User: The target is a bacterial DUF1330 domain-containing protein.

Target sequence: MAKMPTPEQITEFIGGPDGPVVMCNILKLKRNADGVVDPETFQEMMVYANGMREYVQRNGAEFVFGGLIDSQLVGDGAQDFQIMSMMRYPSREVFLKLAGDPEIAATIGKNRDIALESQWLLAMTEFGAGTAQ

Starting binder: SDEEEKEKGLISFEKDAKFFKETIEIFKKKDPGNKKRLKVVQDQLQEDIDYHKKNPKFDFTNNLFL

The two are predicted to dock like this:
Amino acid sequence: MAKMPTPEQITEFIGGPDGPVVMCNILKLKRNADGVVDPETFQEMMVYANGMREYVQRNGAEFVFGGLIDSQLVGDGAQDFQIMSMMRYPSREVFLKLAGDPEIAATIGKNRDIALESQWLLAMTEFGAGTAQ
Amino acid sequence: SDEEEKEKGLISFEKDAKFFKETIEIFKKKDPGNKKRLKVVQDQLQEDIDYHKKNPKFDFTNNLFL
């Protein structure tokens, strides 16, 4: 399921380490008949992305990085993706609660549904997390 | 129509609830001692149940994961 986890995936996720988690979104946007992502599609995704960022930041998340993918220098399989973003959450519990909030889905969920073809969503533990360096 | 929207909402809620119920069963088998994490999934199911009761037309197909 390109937009939703499987029961096995969410079980593995919520069974992971305690403490902070960085969630890495790698987004494939919908393309028109010419195989191009329309500016309107990017706008819909940005409405969603900005709304979600504001929401999760109010609830303890921290923006780490966001960017446009312009090329794949090594490897295969990621050529069709346009956007990568990373948010740090205080815990997997907090992430799940925020990501599953139906009130947010009711407001900006259609913007995501209009724009998003599929995604990879990766849970990561930072190297050196928690050091005072 | 109102009835068509409510029917779509109910169908989508039933799929959503089935997803979380299946997740709960898998989690119980995989990590039976981890009650804290199991409760997180159970609370999400309850939240969706409560939301559907208040919003019978809501389409859970658009329920989000970041």

Model: Every structure and binding outcome here is computed, and none is measured.

User: How does a design with K30N and D48Y fare against the starting baseline?

Model: It is predicted to fare about equally, so neither substitution is kept. Binder position 30 only grazes target T11 either way. The new tyrosine rests on target P102 and hydrogen-bonds to the G100 backbone, but binder Q44 trades its own bond there for one to target L96.

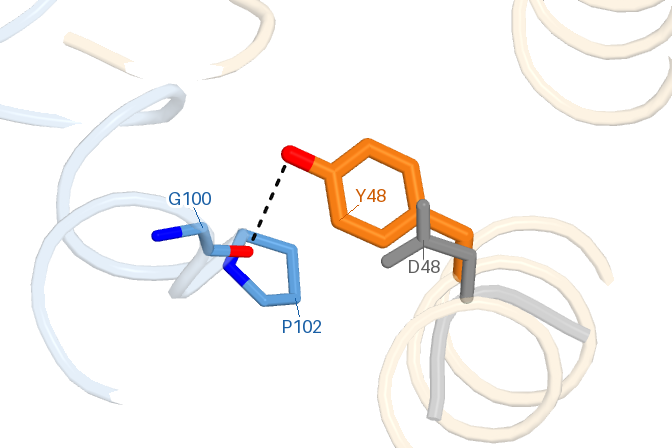
D48Y beside target G100 and P102, with the old side chain gray, the new one orange and target residues blue. Each close-up shows one of several predicted models, with close polar atoms joined by dashes; only those that persist from model to model count as bonds in the text.

User: Were the binder to carry K30S and K36R, how would it fare?

Model: Likely on par with the baseline, which stays. Binder S30 remains marginal to target T11. R36 keeps the lysine's salt bridge to target E93 and adds one to D18, without evident benefit.

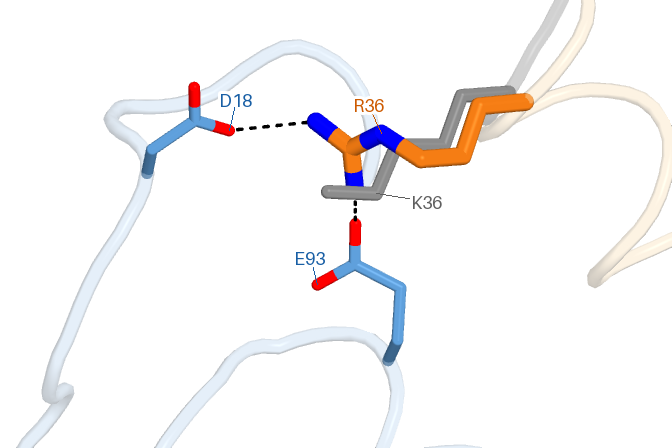
K36R beside target D18 and E93.

User: Verdict on D48R with F65A?

Model: Beneficial in the predictions, so both enter the baseline. In the binder's second helix, R48 hydrogen-bonds to the backbone of target G100, which aspartate hardly reaches. In the binder's tail, F65 lies against target M4, P5, I10 and L96, whereas A65 meets M52 and forms a backbone hydrogen bond with A99. A smaller residue may let the tail settle differently, though either substitution could be responsible.

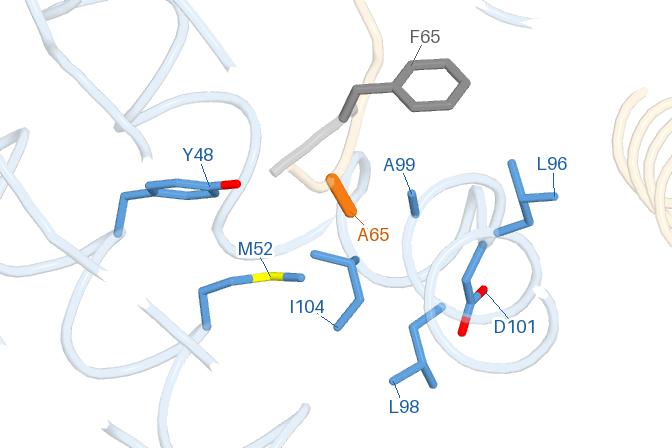
F65A among target residues including M52, L96 and A99.

User: How does the design with R37N and L66Y compare?

Model: It is predicted to fare worse and is dropped. Binder R37, in the second helix, hydrogen-bonds to the target backbone at I14, G16 and P17 and forms salt bridges with D18 and E93. Asparagine holds only I14. That loss may outweigh the wider reach of binder Y66, which adds target P5, L96, A99 and L121 to leucine's contact with F95.

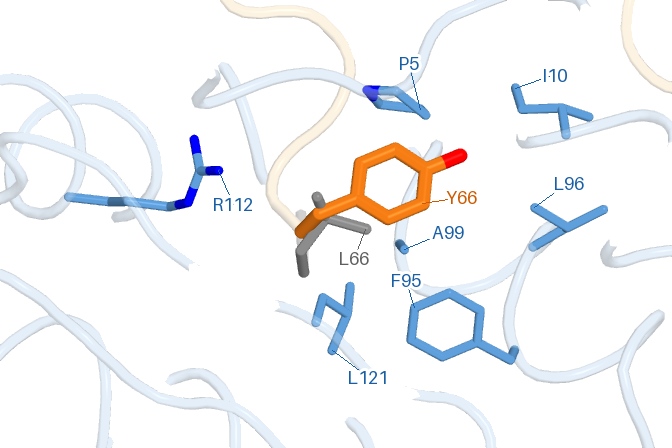
L66Y among target residues including P5, F95 and L121.

User: How would the binder fare with Q44Y and Y51K?

Model: Likely worse than the baseline, so neither stays. Binder Y44 keeps the bond to target L96's backbone and adds one to G100, while position 51 exchanges packing against target P102 for a salt bridge with E103. Uncovering the proline may be costly, but the two effects cannot be separated.

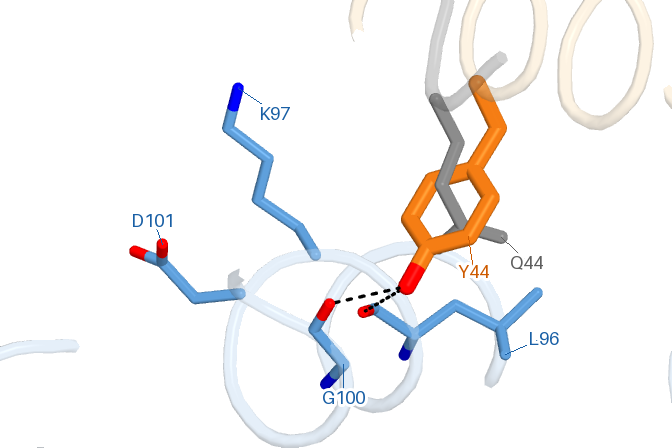
Q44Y beside target L96, K97, G100 and D101.

User: Verdict on F58N with A65G?

Model: Neutral as modelled, leaving the baseline unchanged. Binder loop position 58 largely lets go of target A105 and A106, and G65 loses alanine's hold on target M52 and A99. The contacts do not explain why this is tolerated.

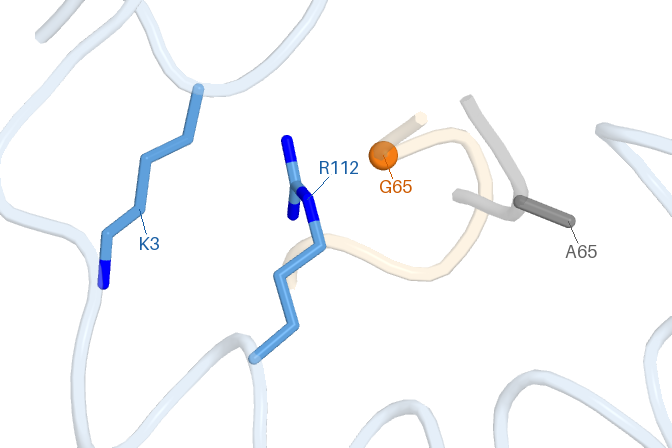
A65G near target K3 and R112, with the old binder laid onto the new pose.

User: How does F27R fare against the baseline?

Model: It fares worse in the predictions, so phenylalanine stays. From the binder's first helix, both side chains touch target T11 and I14, and arginine adds a bond to the T11 backbone. This patch probably prefers a nonpolar partner, and binder R37 also loses its bond to target P17.

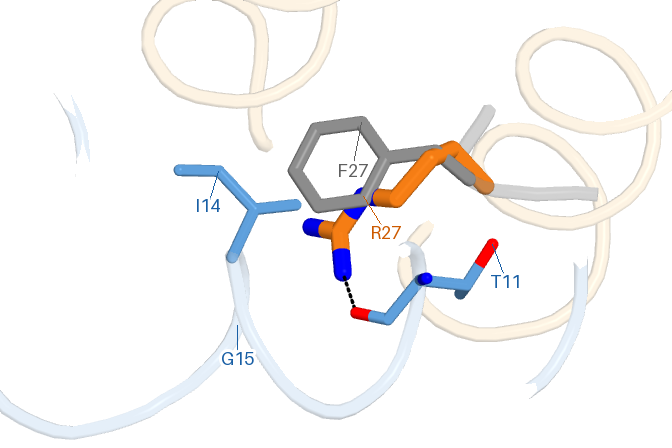
F27R beside target T11, I14 and G15.

User: Were the binder to carry E47L, how would it do?

Model: Likely better, and this becomes the baseline. Binder E47 lies against target P102 with its negative charge close to D101. Leucine keeps the proline contact, presumably relieving repulsion while matching the nonpolar ring.

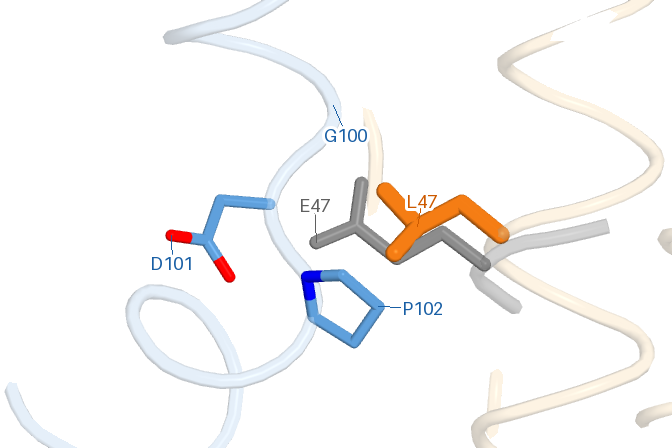
E47L beside target G100, D101 and P102.

User: Verdict on L66I?

Model: Neutral by prediction, so leucine remains. Both isomers place the binder's last residue against target F95. I66 adds a hydrogen bond from its backbone to target Y48, apparently worth little.

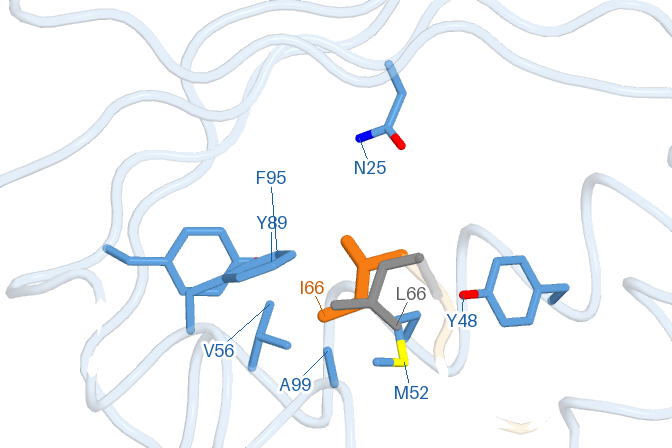
L66I among target residues including Y48, M52 and F95.

User: Briefly, how does R37K fare?

Model: About equally, the predictions say, and arginine is retained. Lysine keeps the bonds to the target backbone at I14 and G16 and the salt bridge with D18, while losing P17 and E93. A long, positive side chain reaching this target loop seems sufficient.

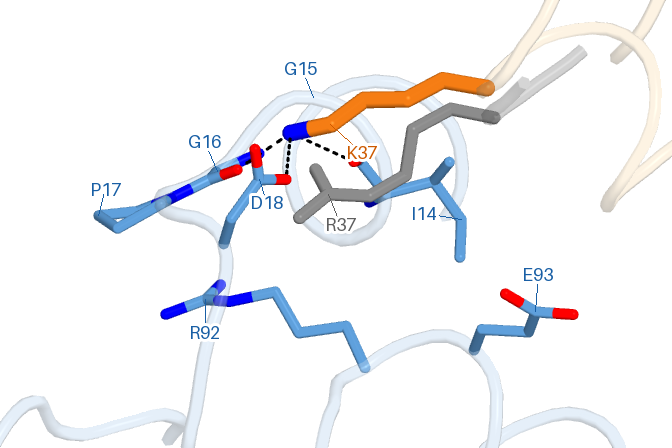
R37K beside target residues including I14, G16, D18 and E93.

User: What would R48W and L66Q do together?

Model: Likely leave the binder far worse than the baseline, so both are discarded. Binder W48 preserves the bond to target G100 and adds contact with P102. Q66 leaves target F95 for M52 and Y48. Placing a polar amide in largely hydrophobic surroundings is a plausible cause, though tryptophan's bulk may contribute.

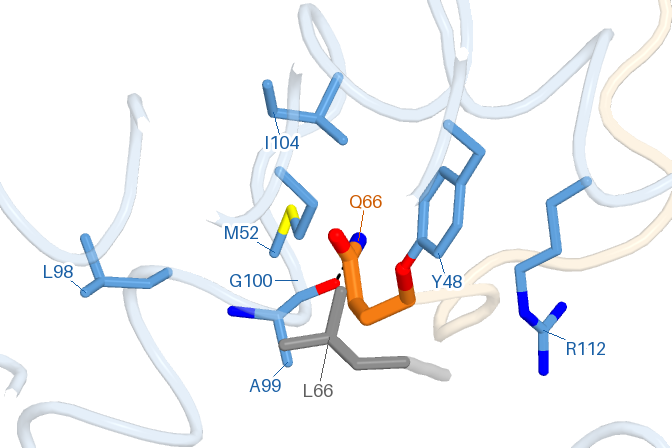
L66Q among target residues including Y48, M52 and A99.

User: Verdict on I26M?

Model: Predicted neutral, and not adopted. Methionine covers target P7, E8 and T11 from the binder's first helix just as isoleucine does, suggesting some freedom in hydrophobic shape.

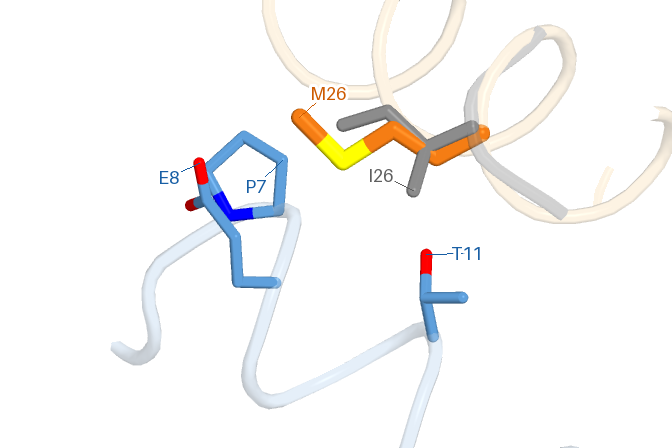
I26M beside target P7, E8 and T11.

User: How does a design with F27W and L64K fare?

Model: It is predicted to fare far worse, so the baseline holds. Binder W27 keeps target T11 and I14 and adds G15, but its neighbors T23 and I26 lose contact with target P7 and E8, respectively. Binder position 64 moves from target M4 and P5 to A2, K3 and M4. Either the larger ring or the loss of a nonpolar tail residue could be to blame.

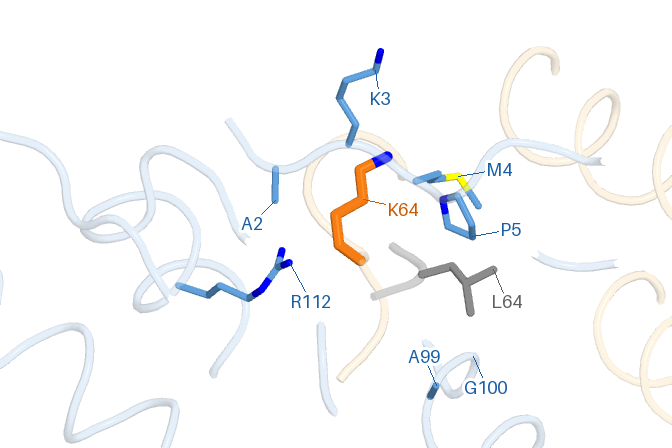
L64K near target residues including A2, K3, M4 and P5.

User: If the binder carries Y51I, how does it compare?

Model: Likely better than the baseline, which now takes it on. Isoleucine stays on target P102 and gives up tyrosine's hydrogen bond to E103, while binder R48 and F60 gain contact with that proline. The smaller side chain may let its neighbors close in.

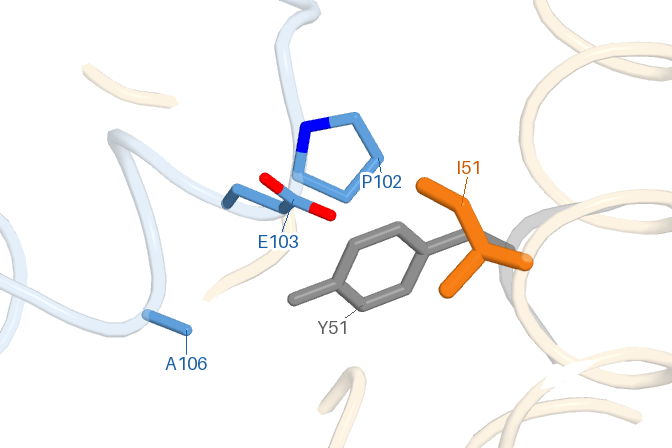
Y51I beside target P102, E103 and A106.

User: Verdict on D31F with N63S?

Model: Beneficial as computed, and both are carried forward. In the loop after the binder's first helix, D31 has no lasting target contact, whereas phenylalanine lies against target T11 and G15. Binder position 63 only skims the target before and after. The added nonpolar contact is the likelier explanation, although neither substitution appears alone.

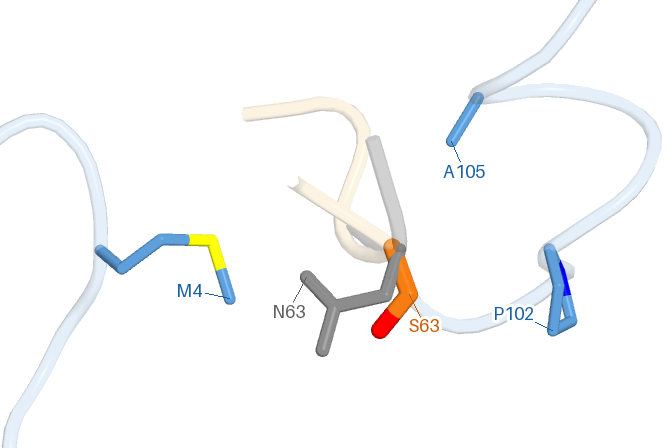
N63S near target M4, P102 and A105.

User: How does the pairing of R37T and V41W fare?

Model: Far worse in the predictions, and it is set aside. Binder T37 touches target I14 and hydrogen-bonds to E93, but lacks arginine's backbone bonds and salt bridges. Binder W41 extends beyond valine's contact with target I14 to I10 and L96, while binder V40 and Q44 lose hold of L96. Lost polar anchoring and crowding may both matter.

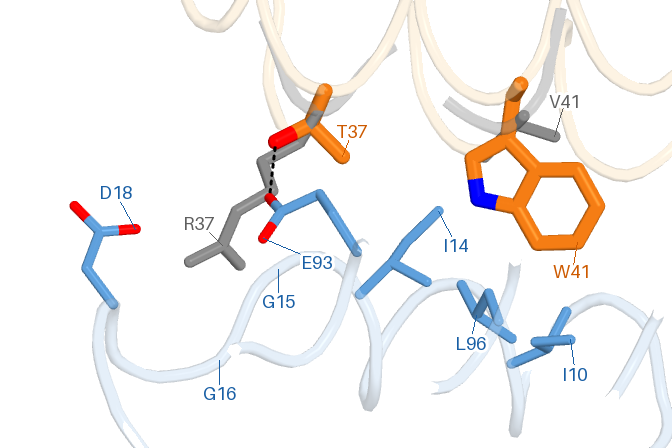
R37T and V41W among target residues including I14, D18, E93 and L96.

User: Were the binder to carry I51L, how would it fare?

Model: Likely on par with the baseline, so isoleucine stays. Leucine also covers target P102 and additionally touches E103, suggesting that either branched hydrophobic residue suits the site.

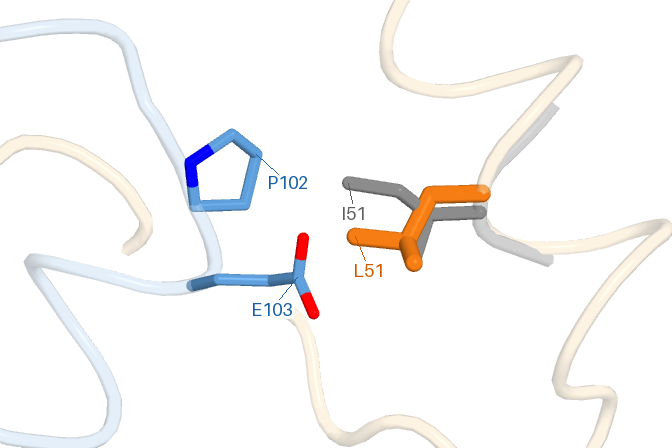
I51L beside target P102 and E103.

User: Verdict on Q44W with F58L?

Model: Strongly detrimental by prediction, so neither is kept. Binder W44 meets target I10 and L96 but loses glutamine's bond to the L96 backbone and its contact with G100. Binder position 58 leaves target P102, E103 and A106 for D113, and the binder shifts on the target. Tryptophan may be too bulky here, though its effect is not isolated.

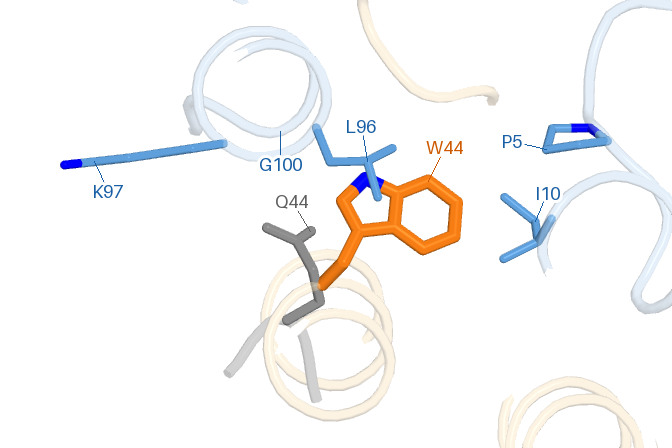
Q44W among target residues including I10, L96 and G100.

User: Which design is best overall, and what does this target want?

Model: The best carries D31F, E47L, D48R, Y51I, N63S and F65A. It is predicted to fare far better than the start, with a confidently modelled interface.

Its sequence: SDEEEKEKGLISFEKDAKFFKETIEIFKKKFPGNKKRLKVVQDQLQLRIDIHKKNPKFDFTNSLAL

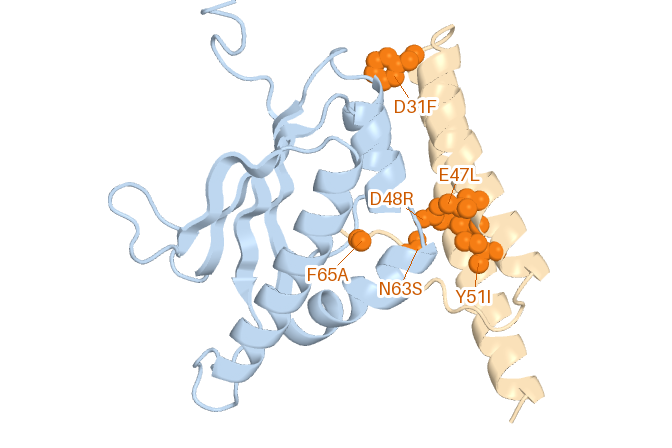
The whole final complex, with the target pale blue, the binder pale orange and side chains that differ from the start as orange spheres.

The predictions favor nonpolar cover for two target patches. Binder F19, T23, I26, F27 and F31 line the target stretch from P5 to G15. Binder L47, I51, F58 and F60 surround target P102, with medium-sized aliphatic residues preferred at 47 and 51. Between these patches, they favor arginine or lysine at binder position 37 to engage target D18 and the nearby backbone, while binder Q44 and R48 bond to the target backbone at L96 and G100. The favored tail has leucine at 64, a small residue at 65, and leucine or isoleucine at 66 against target F95.

They disfavor arginine at binder position 27 and glutamate at 47, beside target D101. Less certainly, since the evidence comes from paired substitutions, they argue against short polar residues at binder position 37, large aromatics at 41 or 44, lysine at 51 or 64, and glutamine at 66.